The starting design was a 79-residue helical minibinder modelled against a proteasome subunit alpha type from Tubulinosematidae.

Target: MSYTEALNVFSPDGRLIQVEYAHHASEQGSLITANVTTGAVIICIEKKTAIKNLISKSKLLKVAENIYFSYSGLASDAQTIFTRLSLFYHNYKIETDTYPDISLLAMELGVIKFKYTIEGGKRPFGVRSILVGFDDKPRVFIIEPDGNYGEYNNATLGYKNDKVEFNKVEVQNKHVTLHKKDETISSDLTNVVYNDLFMTVKSMSDAIKIDHKRIECFIVTKENCYLVSEDTIKDIINE

Starting binder: MSKEEQVEYQVRFHAKTILEAYFKDKKKAKLLLRFFIGQIKASKEFGDPEKLLEQIKEVFKAKGVDFDKFLEEVIKDAQ

This is the structural model for those sequences.
């Protein structure tokens, strides 16, 4: 059999059509906006509840030093998916003594979701997932509930994602305060990175009217993940 | 490890999953194969899909299963 002729039966175009597919539960989850910038990915996540004080339940979950997972939709489904993805990552390292690239993880996450969909009565996960991180460059992937996935420079998912507009602006670059573990870092971002941070935060705040305390914003670089301070977010929202 | 070797590992991993399904629930195995072929065709990062199908065939052959015949069944169902 010629595999060339067999492969023509299976169209990748069906995946592109299904990119707009959405499960109701995943569309009711927290709004997430993300943008690829020079040397980093900027990701902002809506907090549905303004639980005061503690940074204890971030929806940005670490897969690797350079790869992070988040989601919109049912938290229990997301935890199942994250656990299975993390097991694949760990086993991959054990078996190969190397780490898989983020693009391989995005595809794997799609397979995990598809397998779950066809097991136990064929229900889609109630979760749309986002992977942010690095191969040799910053990358963002959205994985749909049915397992289809795509790569994006500008990404949204969750509640009112259809109201998000990524409007490029040039603004006066300002000092930002970032947090890493227990450290607070004052930083002068490049103009490009600051403009993209501004756009990513503003795109969320313009789409939904929420207090700056209800936005988690992260800058993910090749080696680090920084939390943007609430004061920096407040300053951006107020101009 | 090269990018090609990483892809081959992942393809063989999924080939084993599909083969396990083949022995338990052939309908599930067909759905998995169809989905997986679509995934590797959609991404240029996985290289030549024909070479990847040969990897799947090798995994099936190791357990005495004729992959080409199974693939023909999947193609027939897709038409």
């Amino acid at each position: 059999m010629s595999y060339t002729e067999a492969l023509n039966v299976f169209s990748p175009d069906g995946r592109l059509i299904q990119v707009e597919y959405a499960h109701h539960a995943s569309e009711q989850g927290s709004l997430i906006t993300a943008n690829v910038t020079t040397g980093a990915v900027i990701i902002c996540i809506e907090k549905k509840t303004a639980i005061k004080n503690l940074i204890s339940k971030s929806k940005l979950l670490k897969v690797a030093e350079n790869i992070y997972f988040s989601y919109s939709g049912l938290a229990s489904d997301a935890q199942t998916i994250f656990t299975r993805l993390s097991l694949f990552y760990h086993n991959y390292k054990i078996e190969t003594d190397t780490y898989p690239d983020i693009s391989l993880l995005a595809m794997e996450l799609g397979v995990i979701k598809f397998k779950y969909t066809i097991e136990g009565g064929k229900r889609p996960f109630g979760v749309r997932s986002i992977l942010v991180g690095f191969d040799d460059k910053p990358r963002v992937f959205i994985i749909e509930p049915d397992g289809n996935y795509g790569e994006y420079n500008n990404a949204t998912l969750g509640y009112k994602n259809d109201k998000v507009e990524f409007n490029k602006v040039e603004v006066q670059n300002k000092h930002v305060t970032l947090h890493k573990k227990d450290e607070t870092i004052s930083s002068d971002l490049t103009n490009v990175v600051y403009n993209d941070l501004f756009m990513t935060v503003k795109s969320m705040s313009d789409a939904i009217k929420i207090d700056h305390k209800r936005i988690e914003c992260f800058i993910v670089t090749k080696e680090n993940c920084y939390l943007v301070s609430e004061d920096t977010i407040k300053d951006i929202i107020n101009e | 490890m090269s990018k090609e070797e990483q892809v081959e590992y992942q393809v063989r991993f999924h080939a084993k999953t599909i083969l396990e399904a083949y022995f338990k629930d052939k309908k599930k195995a067909k759905l998995l194969l169809r989905f997986f072929i679509g995934q590797i065709k959609a991404s240029k990062e996985f290289g030549d899909p024909e070479k990847l199908l040969e990897q799947i065939k090798e995994v099936f052959k190791a357990k005495g299963v004729d992959f080409d015949k199974f693939l023909e069944e999947v193609i027939k169902d897709a038409q």

Binder helix 1 lay along the target's F88, Y92, L104 and E108, while helix 2 covered its M107, V111, F114 and I118. Helices 3 and 4 held the target's N-terminal Y3, L7 and F10. Every structure here, and every gain, loss or tie, is a computed estimate rather than a measurement. Each step altered the best design so far, called the template.

## Step 1: H14N, G38M, E45Y, I75L

In the binder, H14 hydrogen-bonded to target E108, G38 grazed target P12, E45 bonded to target S103 and R139, and I75 rested on target A6, V9 and F10. The four substitutions gave a worse predicted binder, with no reliable placement. Losing the E45 salt bridge may have mattered, but no single change could be blamed.

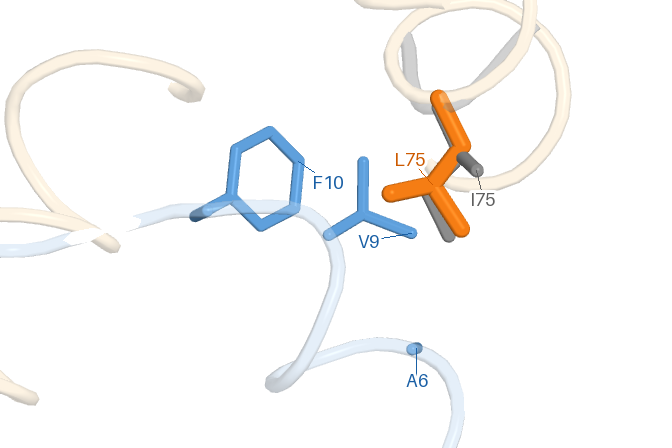
I75L overlaid on the template's pose near target A6, V9 and F10, with the old side chain gray, the new one orange and target residues blue. Only one of the repeated predictions is pictured each time, with dashes for its possible hydrogen bonds; the text counts only contacts that most of the models share.

## Step 2: Q6N, K28I, L53S, E72P

Binder Q6 bonded to the target's Y99 backbone, K28 paired with target E119, L53 covered target Y3 and L7, and E72 touched target M1. Under these substitutions, the modelled interface became weaker and its geometry uncertain. Lost packing or a proline disrupting helix 4 could each have contributed.

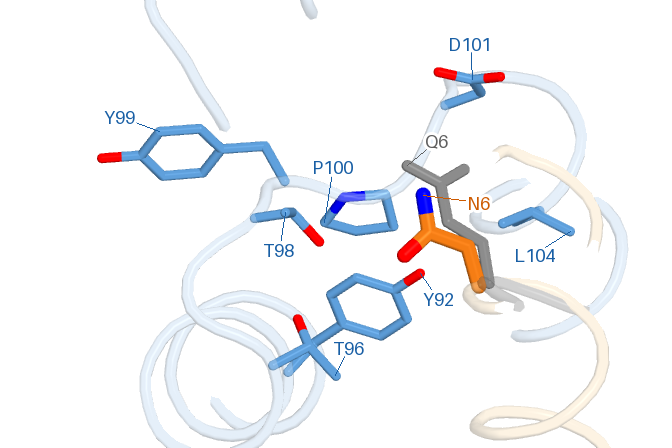
Q6N overlaid on the template's pose near target Y92, Y99 and L104.

## Step 3: Q39N

Q39, in binder helix 2, lay against target Y149. With Q39N introduced, predicted affinity fell, and no dependable pose emerged. Asparagine keeps the amide but is one carbon shorter, so reach probably mattered.

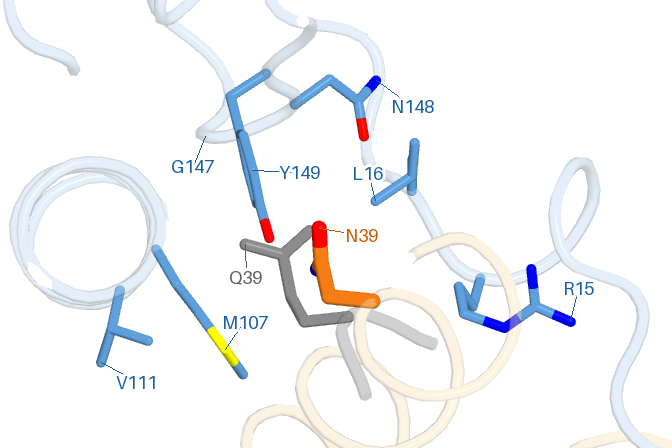
Q39N with target M107, G147 and Y149.

## Step 4: M1Y

The binder's first residue touched target T96 and T98. Predicted binding was diminished by M1Y, and the complex could not be modelled with confidence. A broad, rigid ring may have fitted less easily than an aliphatic chain.

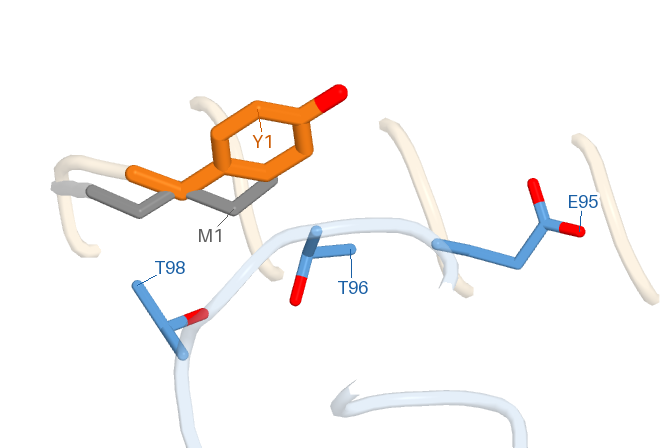
M1Y with target E95, T96 and T98.

## Step 5: L31F, F35Y, F46L, K57V

Binder L31 and F35 both met target F114, with F35 also covering target G110, V111 and G147. Binder F46 sat on target L104 and M107, and K57 brushed target Y3. Applied to the template, the set disfavored binding in the prediction and left the pose unresolved. Reshaping three hydrophobic contacts at once may have spoiled a close fit.

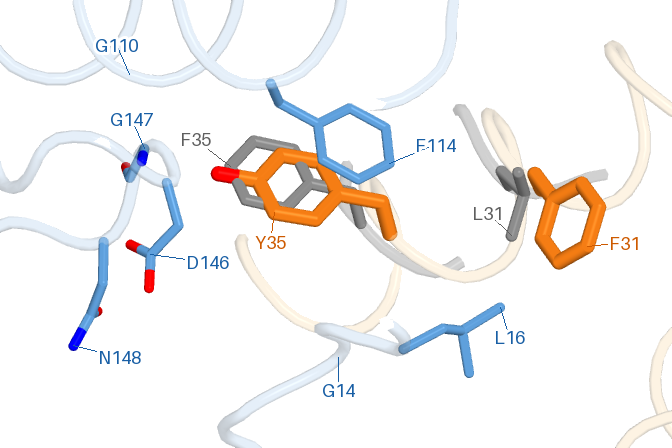
F35Y and L31F with target G110, F114 and G147.

## Step 6: Q39L, L53R

Binder Q39 contacted target Y149, and L53, in helix 3, contacted target Y3 and L7. The pair made a worse predicted binder, without a trustworthy pose. Arginine would bring charge into a nonpolar patch and leucine would remove an amide, so either could have been responsible.

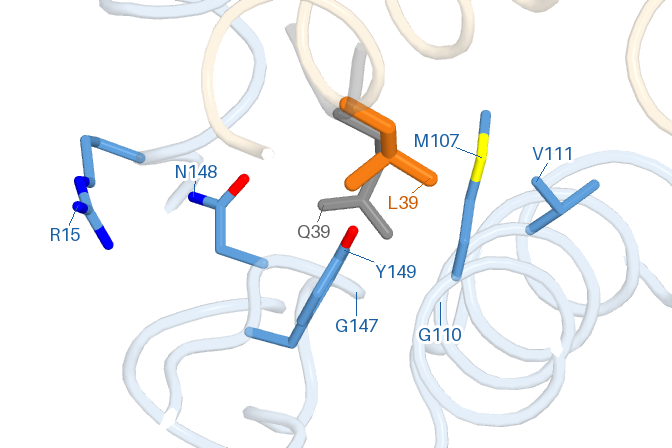
Q39L with target M107, V111 and Y149.

## Step 7: K28R, L32M, Q39L, E45F

Binder K28 and E45 formed salt bridges with target E119 and R139, respectively. Binder L32 lay on target F114, K115 and I118, and Q39 on target Y149. Under these substitutions, the computed interface weakened and no clear arrangement was found. The first two were conservative, so the lost polar groups at 39 and 45 seemed likelier causes.

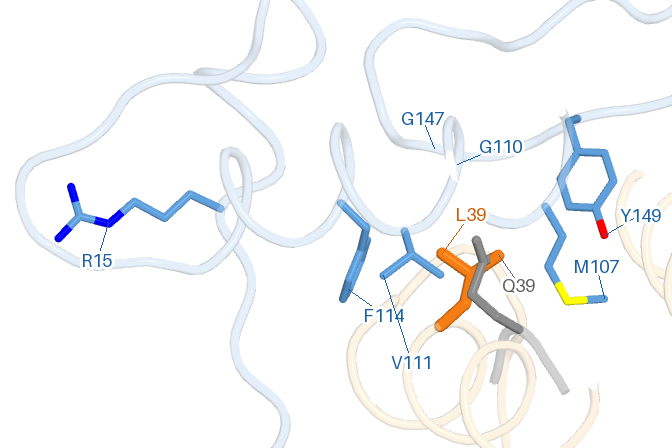
Q39L with target M107, F114 and Y149.

## Step 8: F35H, E50K

Binder F35 covered the target's G110, V111, F114 and G147, while E50 touched its Y3 and hydrogen-bonded to its T4. With both substitutions introduced, predicted affinity fell and the docking became uncertain. A polar ring on a hydrophobic surface and a charge reversal were both plausible liabilities.

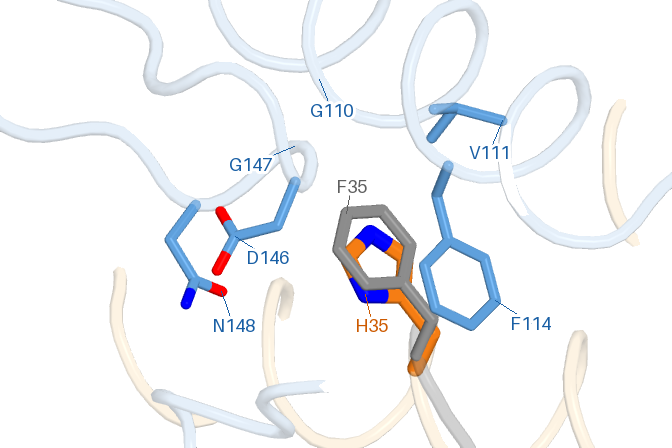
F35H with target G110, V111 and F114.

## Step 9: E50Q

Binder E50 bonded to both the side chain and backbone of target T4. Predicted binding was essentially unaffected by E50Q. Glutamine gave up those bonds, kept its contact with target Y3 and bonded to that residue's backbone, suggesting that negative charge was dispensable here. The starting design remained the template.

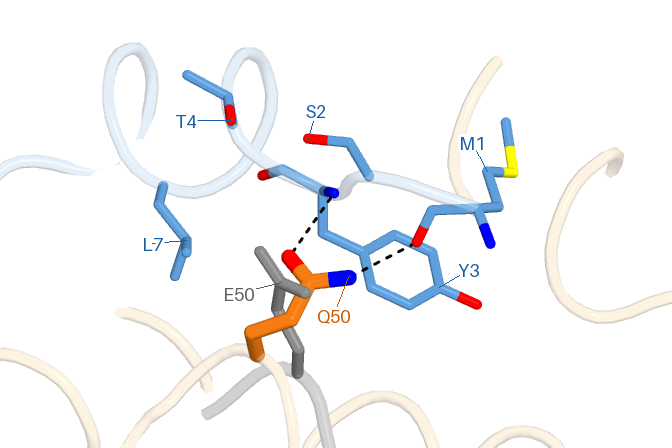
E50Q with target Y3, T4 and L7.

## Step 10: R34H, F35Y, I37M, D68Y

Binder R34 and I37 both touched target F10, F35 lay on the patch around target V111, and D68 hydrogen-bonded to target Y3. Together, the substitutions disfavored modelled binding, leaving no credible pose. Every variant that altered F35 had done worse, though always alongside other changes, so a need for phenylalanine was only an inference.

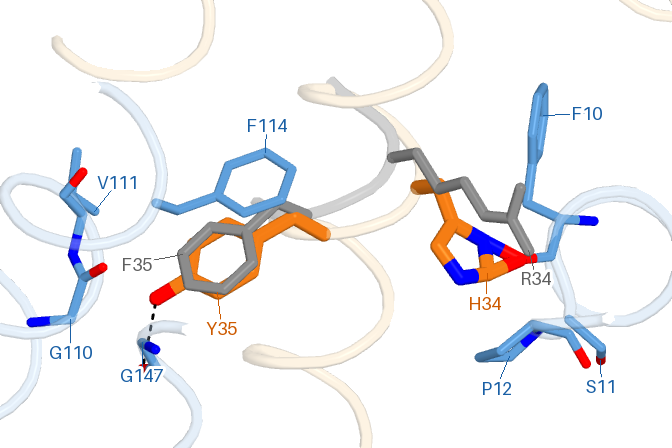
F35Y and R34H with target F10, V111 and F114.

## Step 11: Q39L

This time the binder's Q39, beside target Y149, was replaced on its own. Q39L gave a worse predicted binder that could not be placed reliably, so it may have accounted for steps 6 and 7. Since asparagine also lost ground, the site seemed to need both glutamine's length and its polar tip.

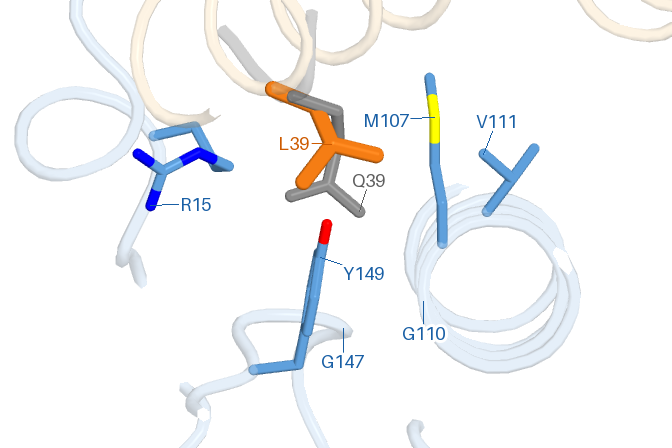
Q39L with target M107, G147 and Y149.

## Step 12: K27E, A42N

Both positions were in binder helix 2, where K27 had no persistent target contact and A42 only grazed target P12. Under the two substitutions, the predicted interface became stronger, and this variant became the template. Binder E27 still made no steady contact, N42 only skimmed target P12 and Y149, and Q10 lost its bond to target E108. The contacts did not explain the gain.

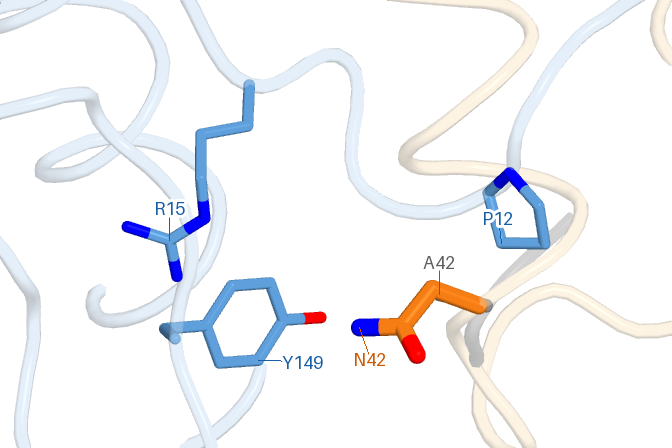
A42N with target P12, R15 and Y149.

## Step 13: Q10Y

Q10, in binder helix 1, touched target F88 and L104 and bonded to the latter's backbone. With Q10Y introduced, predicted affinity rose sharply, and the substitution was carried forward. The tyrosine packed against target F88, L104, M107 and E108, and hydrogen-bonded to both the side chain and backbone of E108. Its ring probably filled this largely hydrophobic site better while its hydroxyl reached polar partners, outweighing a few contacts lost elsewhere.

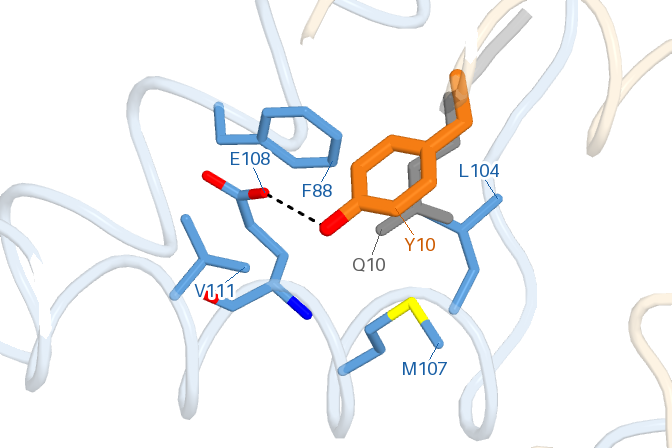
Q10Y with target F88, L104, M107 and E108.

## Step 14: H14N, T17V, L52S, D77E

Binder H14 bonded to target E108 and touched target V111, T17 now barely reached target K115, and L52 and D77 had no lasting target contacts. Predicted binding was enhanced by the four substitutions, and all entered the template.

Binder N14 made only glancing contact, whereas V17 settled against target K115, perhaps suiting its aliphatic stem. Binder Q6 traded its bond to target Y99 for one to D101, binder Y9 gained one to target E95, and binder Q39 left target G147 and Y149. No single substitution could be credited, but H14N, also present in step 1, was evidently tolerable here.

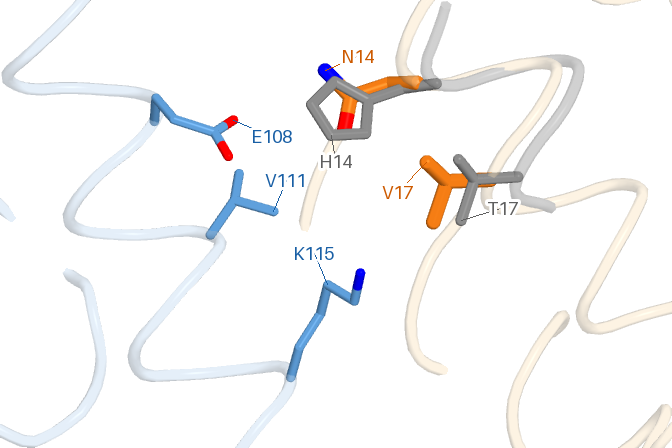
H14N and T17V with target E108, V111 and K115.

## Step 15: E45L

E45, in the loop after binder helix 2, hydrogen-bonded to target S103 and paired with target R139, despite lying near the target's acidic D135 and E151. Applied to the template, E45L strongly disfavored predicted binding. Leucine touched target L104 but made neither polar interaction, and binder K3 also lost its bond to target S103. This polar network was probably worth far more than the added packing, consistent with the setbacks for variants carrying tyrosine or phenylalanine here.

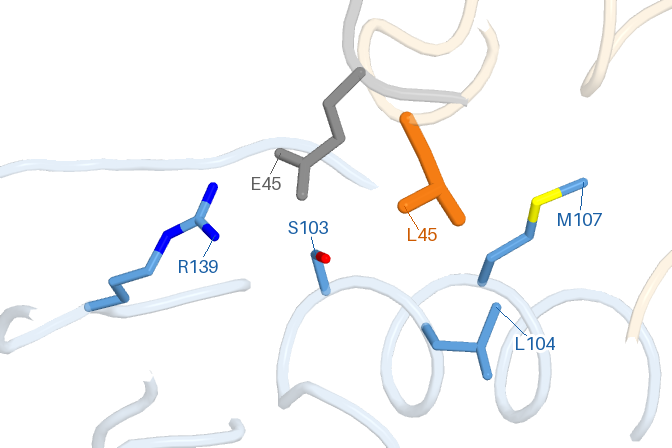
E45L with target S103, L104 and R139.

## Step 16: M1L, N42S

Binder M1 rested on target T96 and T98, and N42 now lay against target P12. The pair brought no appreciable change in predicted binding, so the template stayed. Leucine and serine kept the same partners, suggesting that both positions accepted modest replacements.

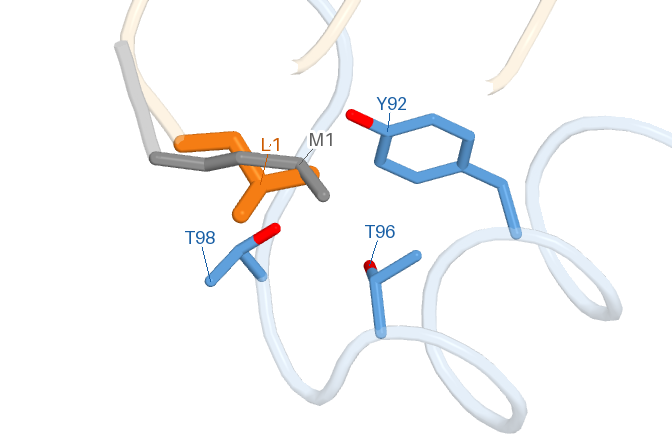
M1L with target Y92, T96 and T98.

## The final design and what the target wants

The best design came from step 14 and carried Q10Y, H14N, T17V, K27E, A42N, L52S and D77E. It was predicted to bind far better than the start, with a confidently modelled interface.

Final binder: MSKEEQVEYYVRFNAKVILEAYFKDKEKAKLLLRFFIGQIKNSKEFGDPEKSLEQIKEVFKAKGVDFDKFLEEVIKEAQ

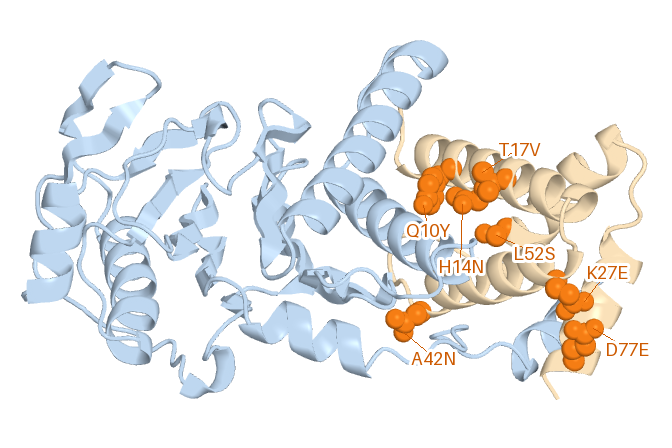
The final complex, with the target pale blue, the binder pale orange and side chains that differ from the start as orange spheres.

The predictions favor a hydrophobic interface with well-placed polar anchors. The clearest preferences were tyrosine at binder position 10, packing among target F88, L104 and M107 while bonding to E108, and glutamate at 45, facing target S103 and R139. Glutamine was preferred at 39, at least in the starting design.

The models also support keeping binder L31, L32, F35 and F46 on the target's hydrophobic face from L104 to I118, and L53, L71 and I75 against its N-terminal helix, though none was tested alone. Binder position 50 accepted glutamate or glutamine, position 1 methionine or leucine, and position 42 small polar residues.

The predictions argue against a hydrophobic residue at binder position 45, asparagine or leucine at 39, tyrosine at 1 and, less certainly, a more polar ring at 35.